Designing a minibinder against an MpsC domain

A binder for this site has to lie across a β-sheet whose greasy side chains are interspersed with polar and charged ones. The chemical problem is to cover the first kind without leaving the second buried and unpartnered. The target is an MpsC domain-containing protein of the Na+-translocating membrane potential-generating system, from Actinomycetota.

Target sequence: MADEICRDLLAIHRDSYGRSAGNAEAHILHNTVIVILDELELLPNEEFLIAQGQEEAVGSVRTQYQKAIEPTFRAAVERATGRRVIGFASHFQIEEPRFMAEIFRLEPS

The starting binder has 64 residues and meets the sheet with two helices and the loop between them.

Starting sequence: MPSPFERALIELDRRLDDLLAASGPRDPEDREALFEILSRRVVKAWDREARRDRRDRRDRRDRR

Predicted starting complex, target first:
């Protein structure tokens, strides 16, 4: 379950960004799945913008990408857990250590 | 003025309300676990860095 979620989300992330996280961890809670994507490889233009103090712009773009790929992420989690995803939130931590957290609220069991 | 560690925590704190308000966990235990997982990710990395910098390094100030 956890390994399948990690593998699928890493693949989806790679397909969407052209770059992938180097690692993923899945935390399966009572009615929540949290996936940490870390060892991120930022794009060269993202690194440039961060160096220019424009990290908010990078975070905004990443958030929009997460919203766009949410249906695909949701489907992968539903497939692995057999439970319906009824909520999704995403966090991009720009200050080191950099990671993305994908948070899925599941239907109560 | 704030350290890189403080900036990372401030960033997380600022975003946490949005994460909980959006479609994050409703269960108190899941909400607590979410907070702990995210906070520990930041704190653990910086705690390891601080320990390495002060005690576990033979050259605490040699590499300036």
């Amino acid at each position: 379950m956890a390994d399948e979620i990690c593998r699928d989300l890493l693949a989806i992330h790679r397909d969407s960004y052209g770059r992938s996280a180097g690692n993923a961890e899945a935390h399966i809670l009572h009615n929540t799945v949290i996936v940490i994507l870390d060892e991120l490889e930022l794009l060269p233009n993202e690194e440039f913008l961060i160096a220019q103090g424009q990290e908010e712009a990078v975070g905004s773009v990443r958030t929009q990408y997460q919203k766009a790929i949410e249906p695909t992420f949701r489907a992968a989690v539903e497939r692995a857990t057999g439970r319906r995803v009824i909520g999704f939130a995403s966090h991009f931590q720009i200050e080191e250590p950099r990671f993305m957290a994908e948070i899925f609220r599941l239907e109560p069991s | 003025m704030p350290s890189p560690f403080e900036r990372a925590l401030i960033e997380l704190d600022r975003r946490l309300d949005d994460l909980l308000a959006a479609s994050g966990p409703r269960d108190p235990e899941d909400r607590e676990a979410l907070f702990e997982i995210l906070s520990r990710r930041v704190v653990k990395a910086w705690d390891r860095e601080a320990r390495r910098d002060r005690r576990d390094r033979r050259d605490r100030r040699d590499r300036r």

All structures and outcomes here are predictions from a structural model, and none has been verified by measurement.

The first variant changes the binder by A8M, in the first helix, where Ala8 makes a backbone hydrogen bond to target Gln93. What is predicted to follow is a large enhancement of binding. Met8 rests against target Glu95, probably because its long, flexible side chain reaches surface that alanine cannot. Further along, binder Leu20 and Ser23 gain hydrogen bonds to target Arg105, which may also contribute. This variant becomes the running best.

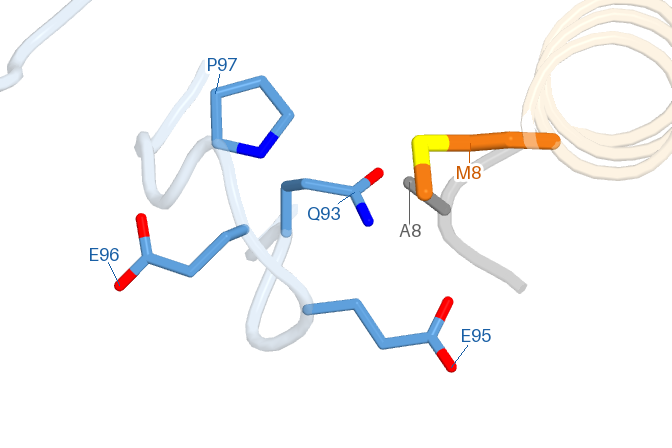
A8M near target Gln93, Glu95, Glu96 and Pro97, with the old side chain gray, the new one orange and target residues blue. In every panel, a dashed line is a polar contact in that particular model; the description keeps to bonds found in a majority of the models.

Near the end of that helix, Ser23 lies against target Gly87, Phe88 and Arg105, hydrogen-bonding to the arginine. Replacing it through S23A seems, in the model, to hurt binding greatly. No reliable placement of the binder emerges, so there are no new contacts to read, but the missing hydroxyl is a plausible cause.

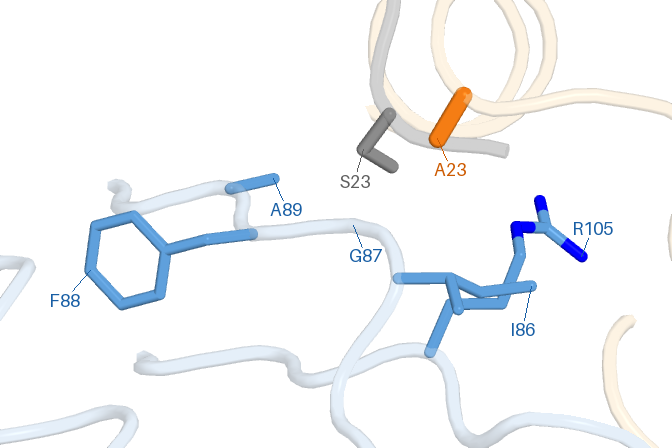
S23A beside target Gly87, Phe88, Ala89 and Arg105.

L16F enlarges a first-helix leucine that only grazes target Ile103. When it is modeled, the complex is greatly destabilized. Phe16 meets target Arg105 with the binder docked differently, suggesting that the original arrangement has no room for the ring.

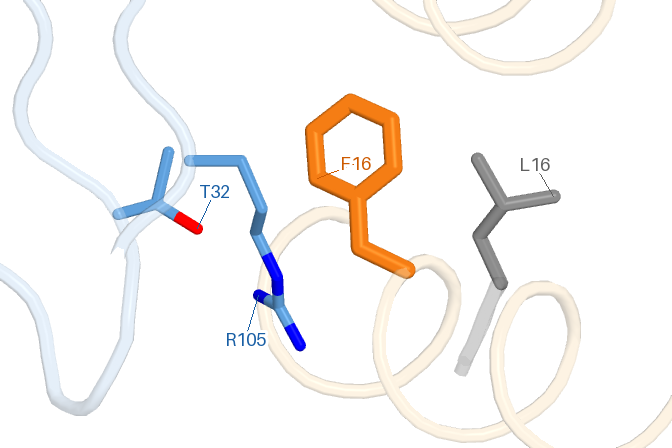
L16F near target Thr32 and Arg105, with the old binder superposed on the new pose.

Next, L12I and S23D are evaluated together. Leu12 brushes target His91, and Ser23 bonds to target Arg105. The result is predicted to bind far more loosely than the running best. Ile12 makes no lasting contact, Asp23 holds Arg105 only through a backbone hydrogen bond, and binder Leu20 and Pro25 lose their bonds to it. The opposite charges yield no salt bridge, though either edit could be responsible for the decline.

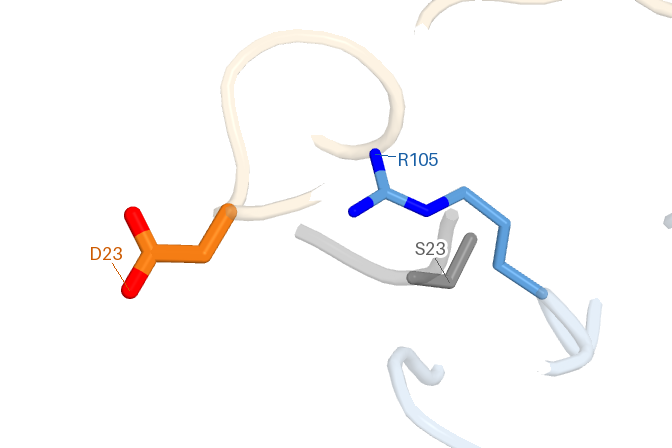
S23D and target Arg105, with the old binder superposed on the new pose.

In the second helix, Arg41 forms salt bridges with target Glu25 and Asp38 and leans on target Ile36. R41I sharply lowers the predicted affinity. Ile41 touches target Ile36 and Pro97, but hydrophobic contact apparently cannot replace an arginine that reaches both carboxylates.

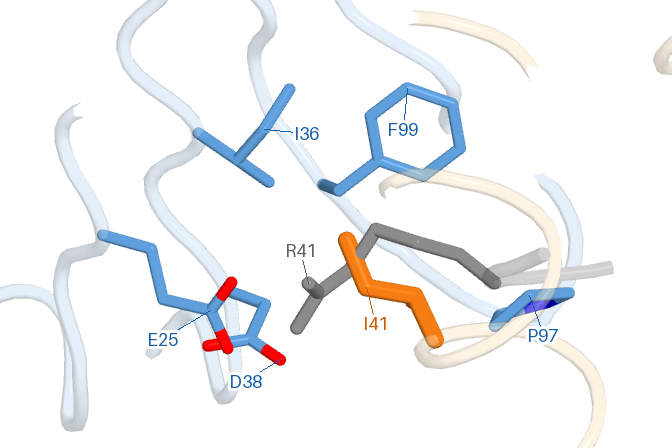
R41I among target Glu25, Ile36, Asp38, Pro97 and Phe99.

P25A alters the binder's loop, where Pro25 makes a backbone hydrogen bond to target Arg105. This variant is expected to lose affinity. Ala25 only skims target Thr32, Ile103 and Arg105, and binder Leu20 also lets go of the arginine. Proline's ring probably holds the backbone in a shape suited to that bond.

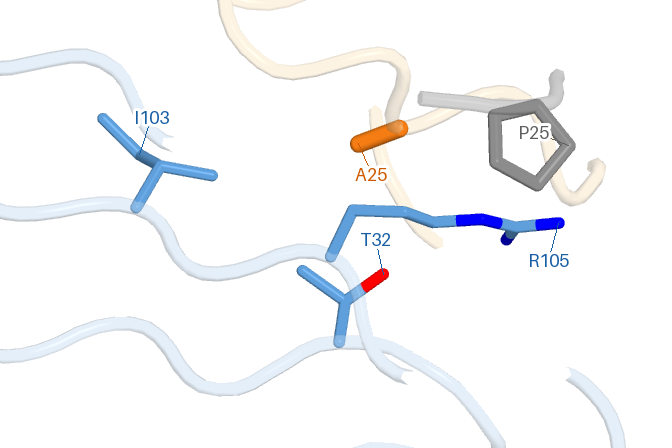
P25A near target Thr32, Ile103 and Arg105, with the old binder superposed on the new pose.

The same proline, with its bond to target Arg105, is changed by P25F. A large impairment of binding is predicted. Phe25 finds no stable partner and the binder sits differently, which suggests that bulk is no substitute for a constrained backbone.

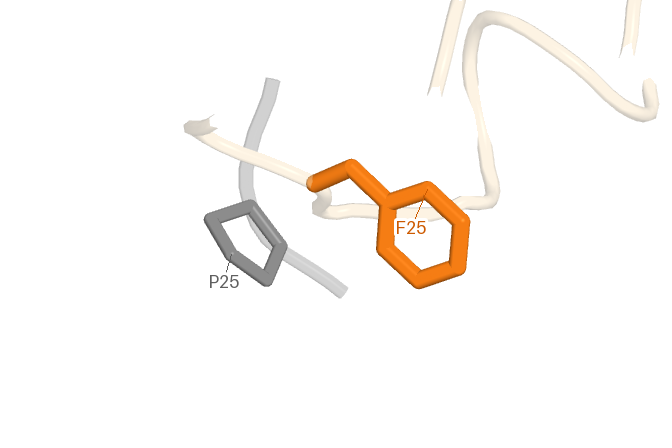
P25F, with the old binder superposed on the new pose and no target residue near enough to draw.

R15L and L34K edit both helices. Arg15 hydrogen-bonds to target His91, while Leu34 nestles against target Leu29, Thr32 and Ile34. In the model, the pair seems to hurt binding. The binder relocates, and neither new residue keeps hold of the target. Losing a hydrogen bond and putting charge on a greasy patch could each be costly, but this variant cannot separate them.

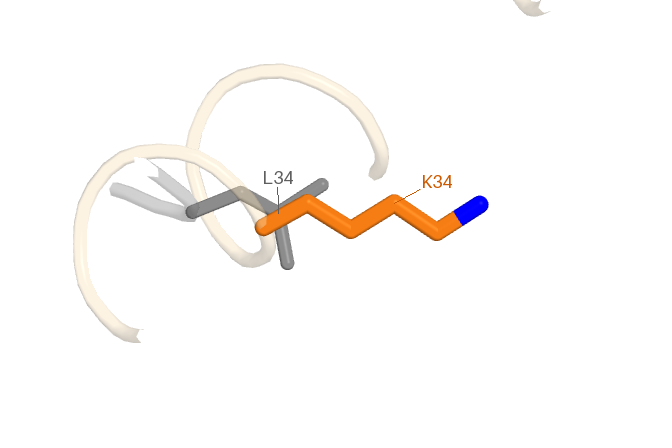
L34K, with the old binder superposed on the new pose and no target residue within drawing range.

M8T shortens the side chain that rests against target Glu95. The modeled complex is strongly destabilized. Thr8 makes only glancing contact with target Gln93, Glu95 and Glu96, and binder Leu20 and Ser23 lose their hydrogen bonds to target Arg105. As with alanine, a short residue here seems to leave the whole helix less well seated.

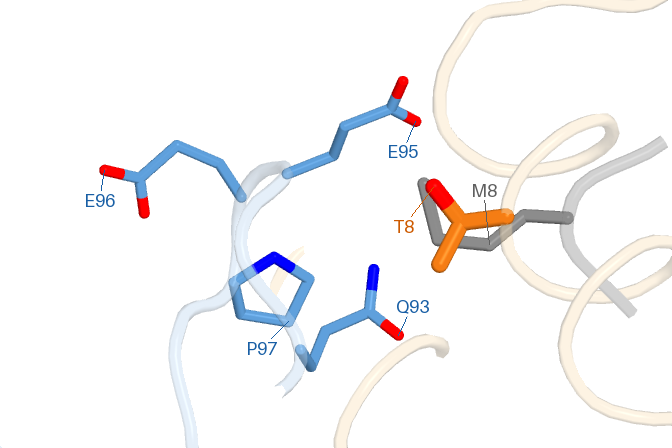
M8T near target Gln93, Glu95, Glu96 and Pro97.

L19I and I37Y are evaluated as a pair, replacing a leucine that covers target Ala89 and an isoleucine that meets target His27. The predicted result is a much looser binder than the running best. It docks another way, with neither new residue engaged. Altered branching or the bulky ring may spoil the fit, and the blame cannot be divided.

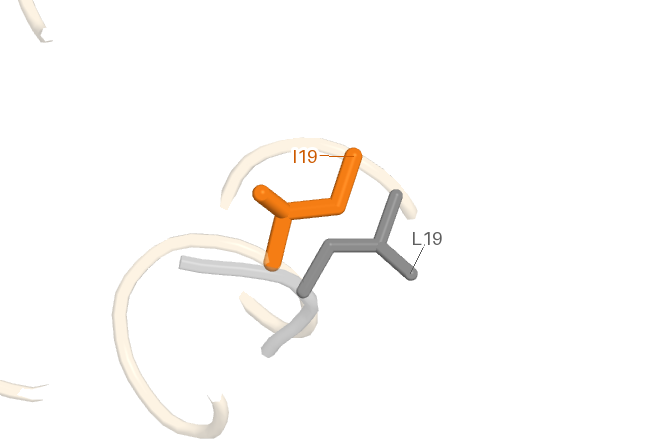
L19I, with the old binder superposed on the new pose and no target residue close enough to show.

Early in the second helix, Asp30 touches target Leu29 and hydrogen-bonds to the backbone of target His30, Asn31 and Thr32, as well as the threonine's side chain. D30A lowers the computed affinity. Ala30 loses touch with the target and the binder is repositioned, probably because a methyl group cannot accept the hydrogen bonds that anchor it to this turn.

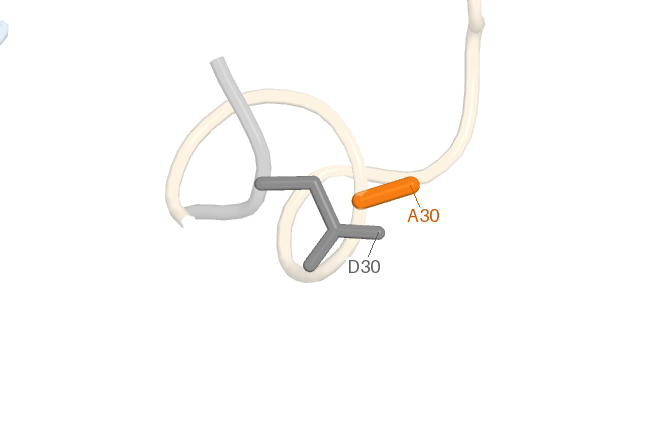
D30A, with the old binder superposed on the new pose and no target residue near enough to draw.

R41A trims the arginine that bridges target Glu25 and Asp38. The variant is expected to lose much affinity. Ala41 still touches target Ile36, but the salt bridges vanish and the binder shifts. Small and large hydrophobic replacements fare alike, pointing to the charged tip as the likely missing piece.

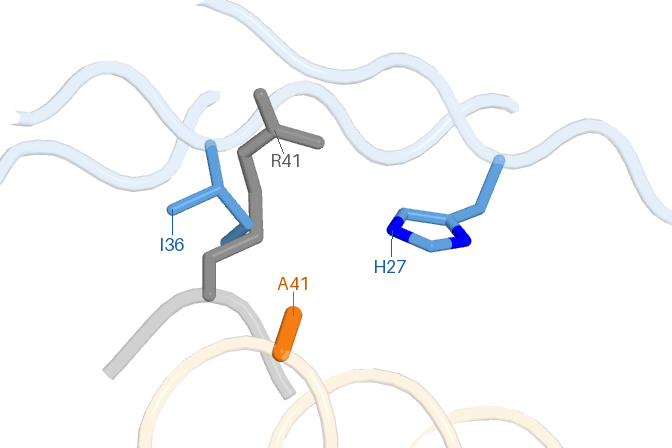
R41A near target His27 and Ile36, with the old binder superposed on the new pose.

The binder is next changed by L34M, at the leucine seated against target Leu29, Thr32 and Ile34. The prediction is a large impairment. Met34 makes no persistent contact, and the binder settles differently. Since methionine is also hydrophobic, the patch appears to need leucine's branched shape.

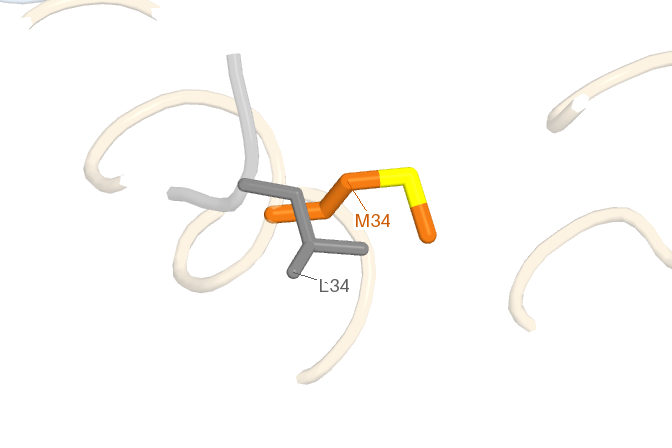
L34M, with the old binder superposed on the new pose and no target residue within drawing range.

M1G and A33R come together. Met1 stays clear of the target, while Ala33, in the second helix, touches target Leu29. In the model, the pair seems to help binding. Gly1 remains free and Arg33 still lies against Leu29, so the contacts do not explain the gain, and neither edit can be credited alone. Both join Met8 in the new running best.

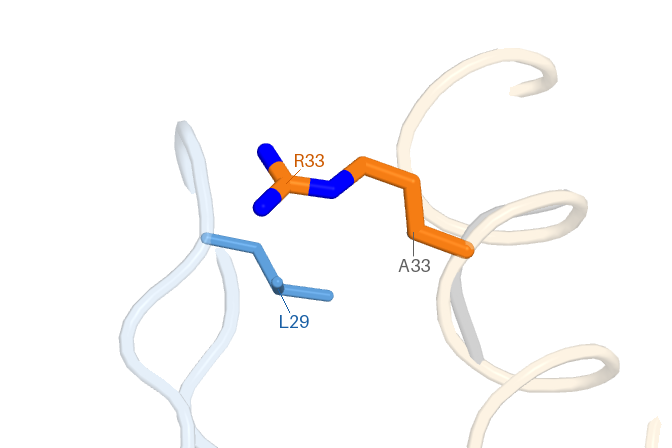
A33R beside target Leu29.

D13K and S23A are applied to that design. Asp13 has no regular target partner, and Ser23 touches target Gly87 and bonds to target Arg105. The modeled complex is greatly destabilized. Lys13 stays unengaged, Ala23 touches target Gly87 and Phe88, and binder Leu20 and Pro25 lose their bonds to Arg105. Given its earlier result alone, S23A is the likelier cause.

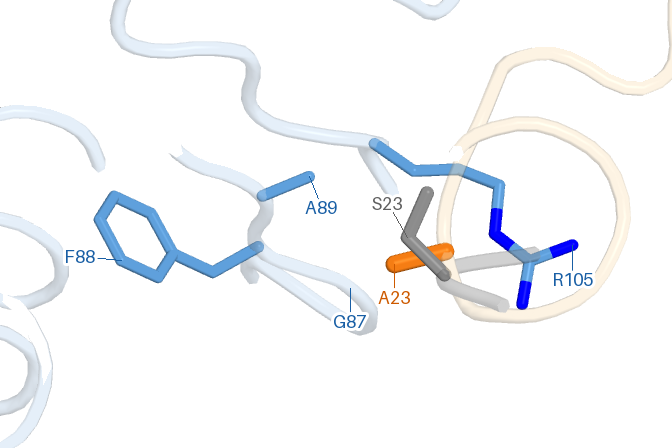
S23A beside target Gly87, Phe88, Ala89 and Arg105.

S23A is also evaluated with R41K, replacing both the serine bonded to target Arg105 and the arginine paired with target Glu25 and Asp38. This binder is predicted to be far looser than the running best. It adopts another placement, with neither new residue holding the target. Lysine keeps the charge without arginine's broad hydrogen-bonding head, but with S23A present its own effect is unknown.

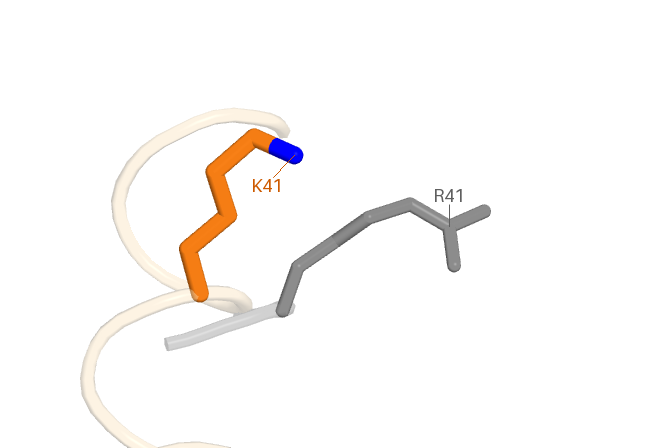
R41K, with the old binder superposed on the new pose and no target residue close enough to show.

The best design overall carries M1G, A8M and A33R. It is predicted to bind far better than the starting design, with a confidently modeled interface.

Final sequence: GPSPFERMLIELDRRLDDLLAASGPRDPEDRERLFEILSRRVVKAWDREARRDRRDRRDRRDRR

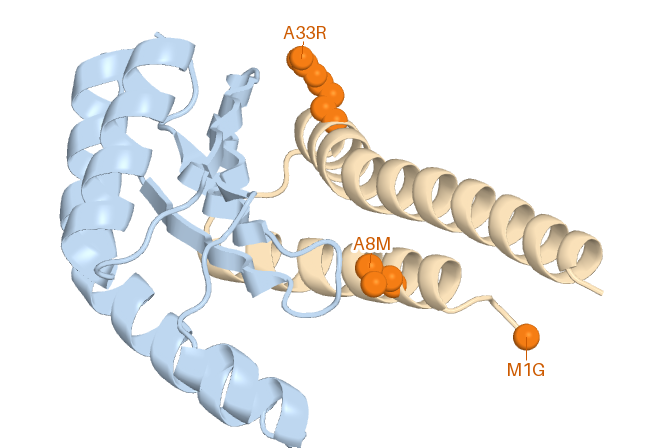
The final complex, with the target pale blue, the binder pale orange and side chains that differ from the start as orange spheres.

The predictions favor a binder with polar anchors around a closely fitted hydrophobic middle. On the first helix and loop, they favor a long methionine at position 8 against target Gln93 and Glu95, and serine at 23 and proline at 25 to hold target Arg105 together with binder Leu20. On the second helix, they favor aspartate at 30 for the target's His30 to Thr32 turn, leucine at 34 for its Leu29 and Ile34 patch, and arginine at 41 for its Glu25 and Asp38. Binder Leu12, Arg15, Leu19 and Ile37 line the interface too, but are changed only in paired edits, so their individual worth is less certain. The predictions argue against short side chains at 8, an aromatic ring at 16, uncharged residues at 41, and replacing Ser23, Pro25, Asp30 or Leu34, where even methionine fares poorly.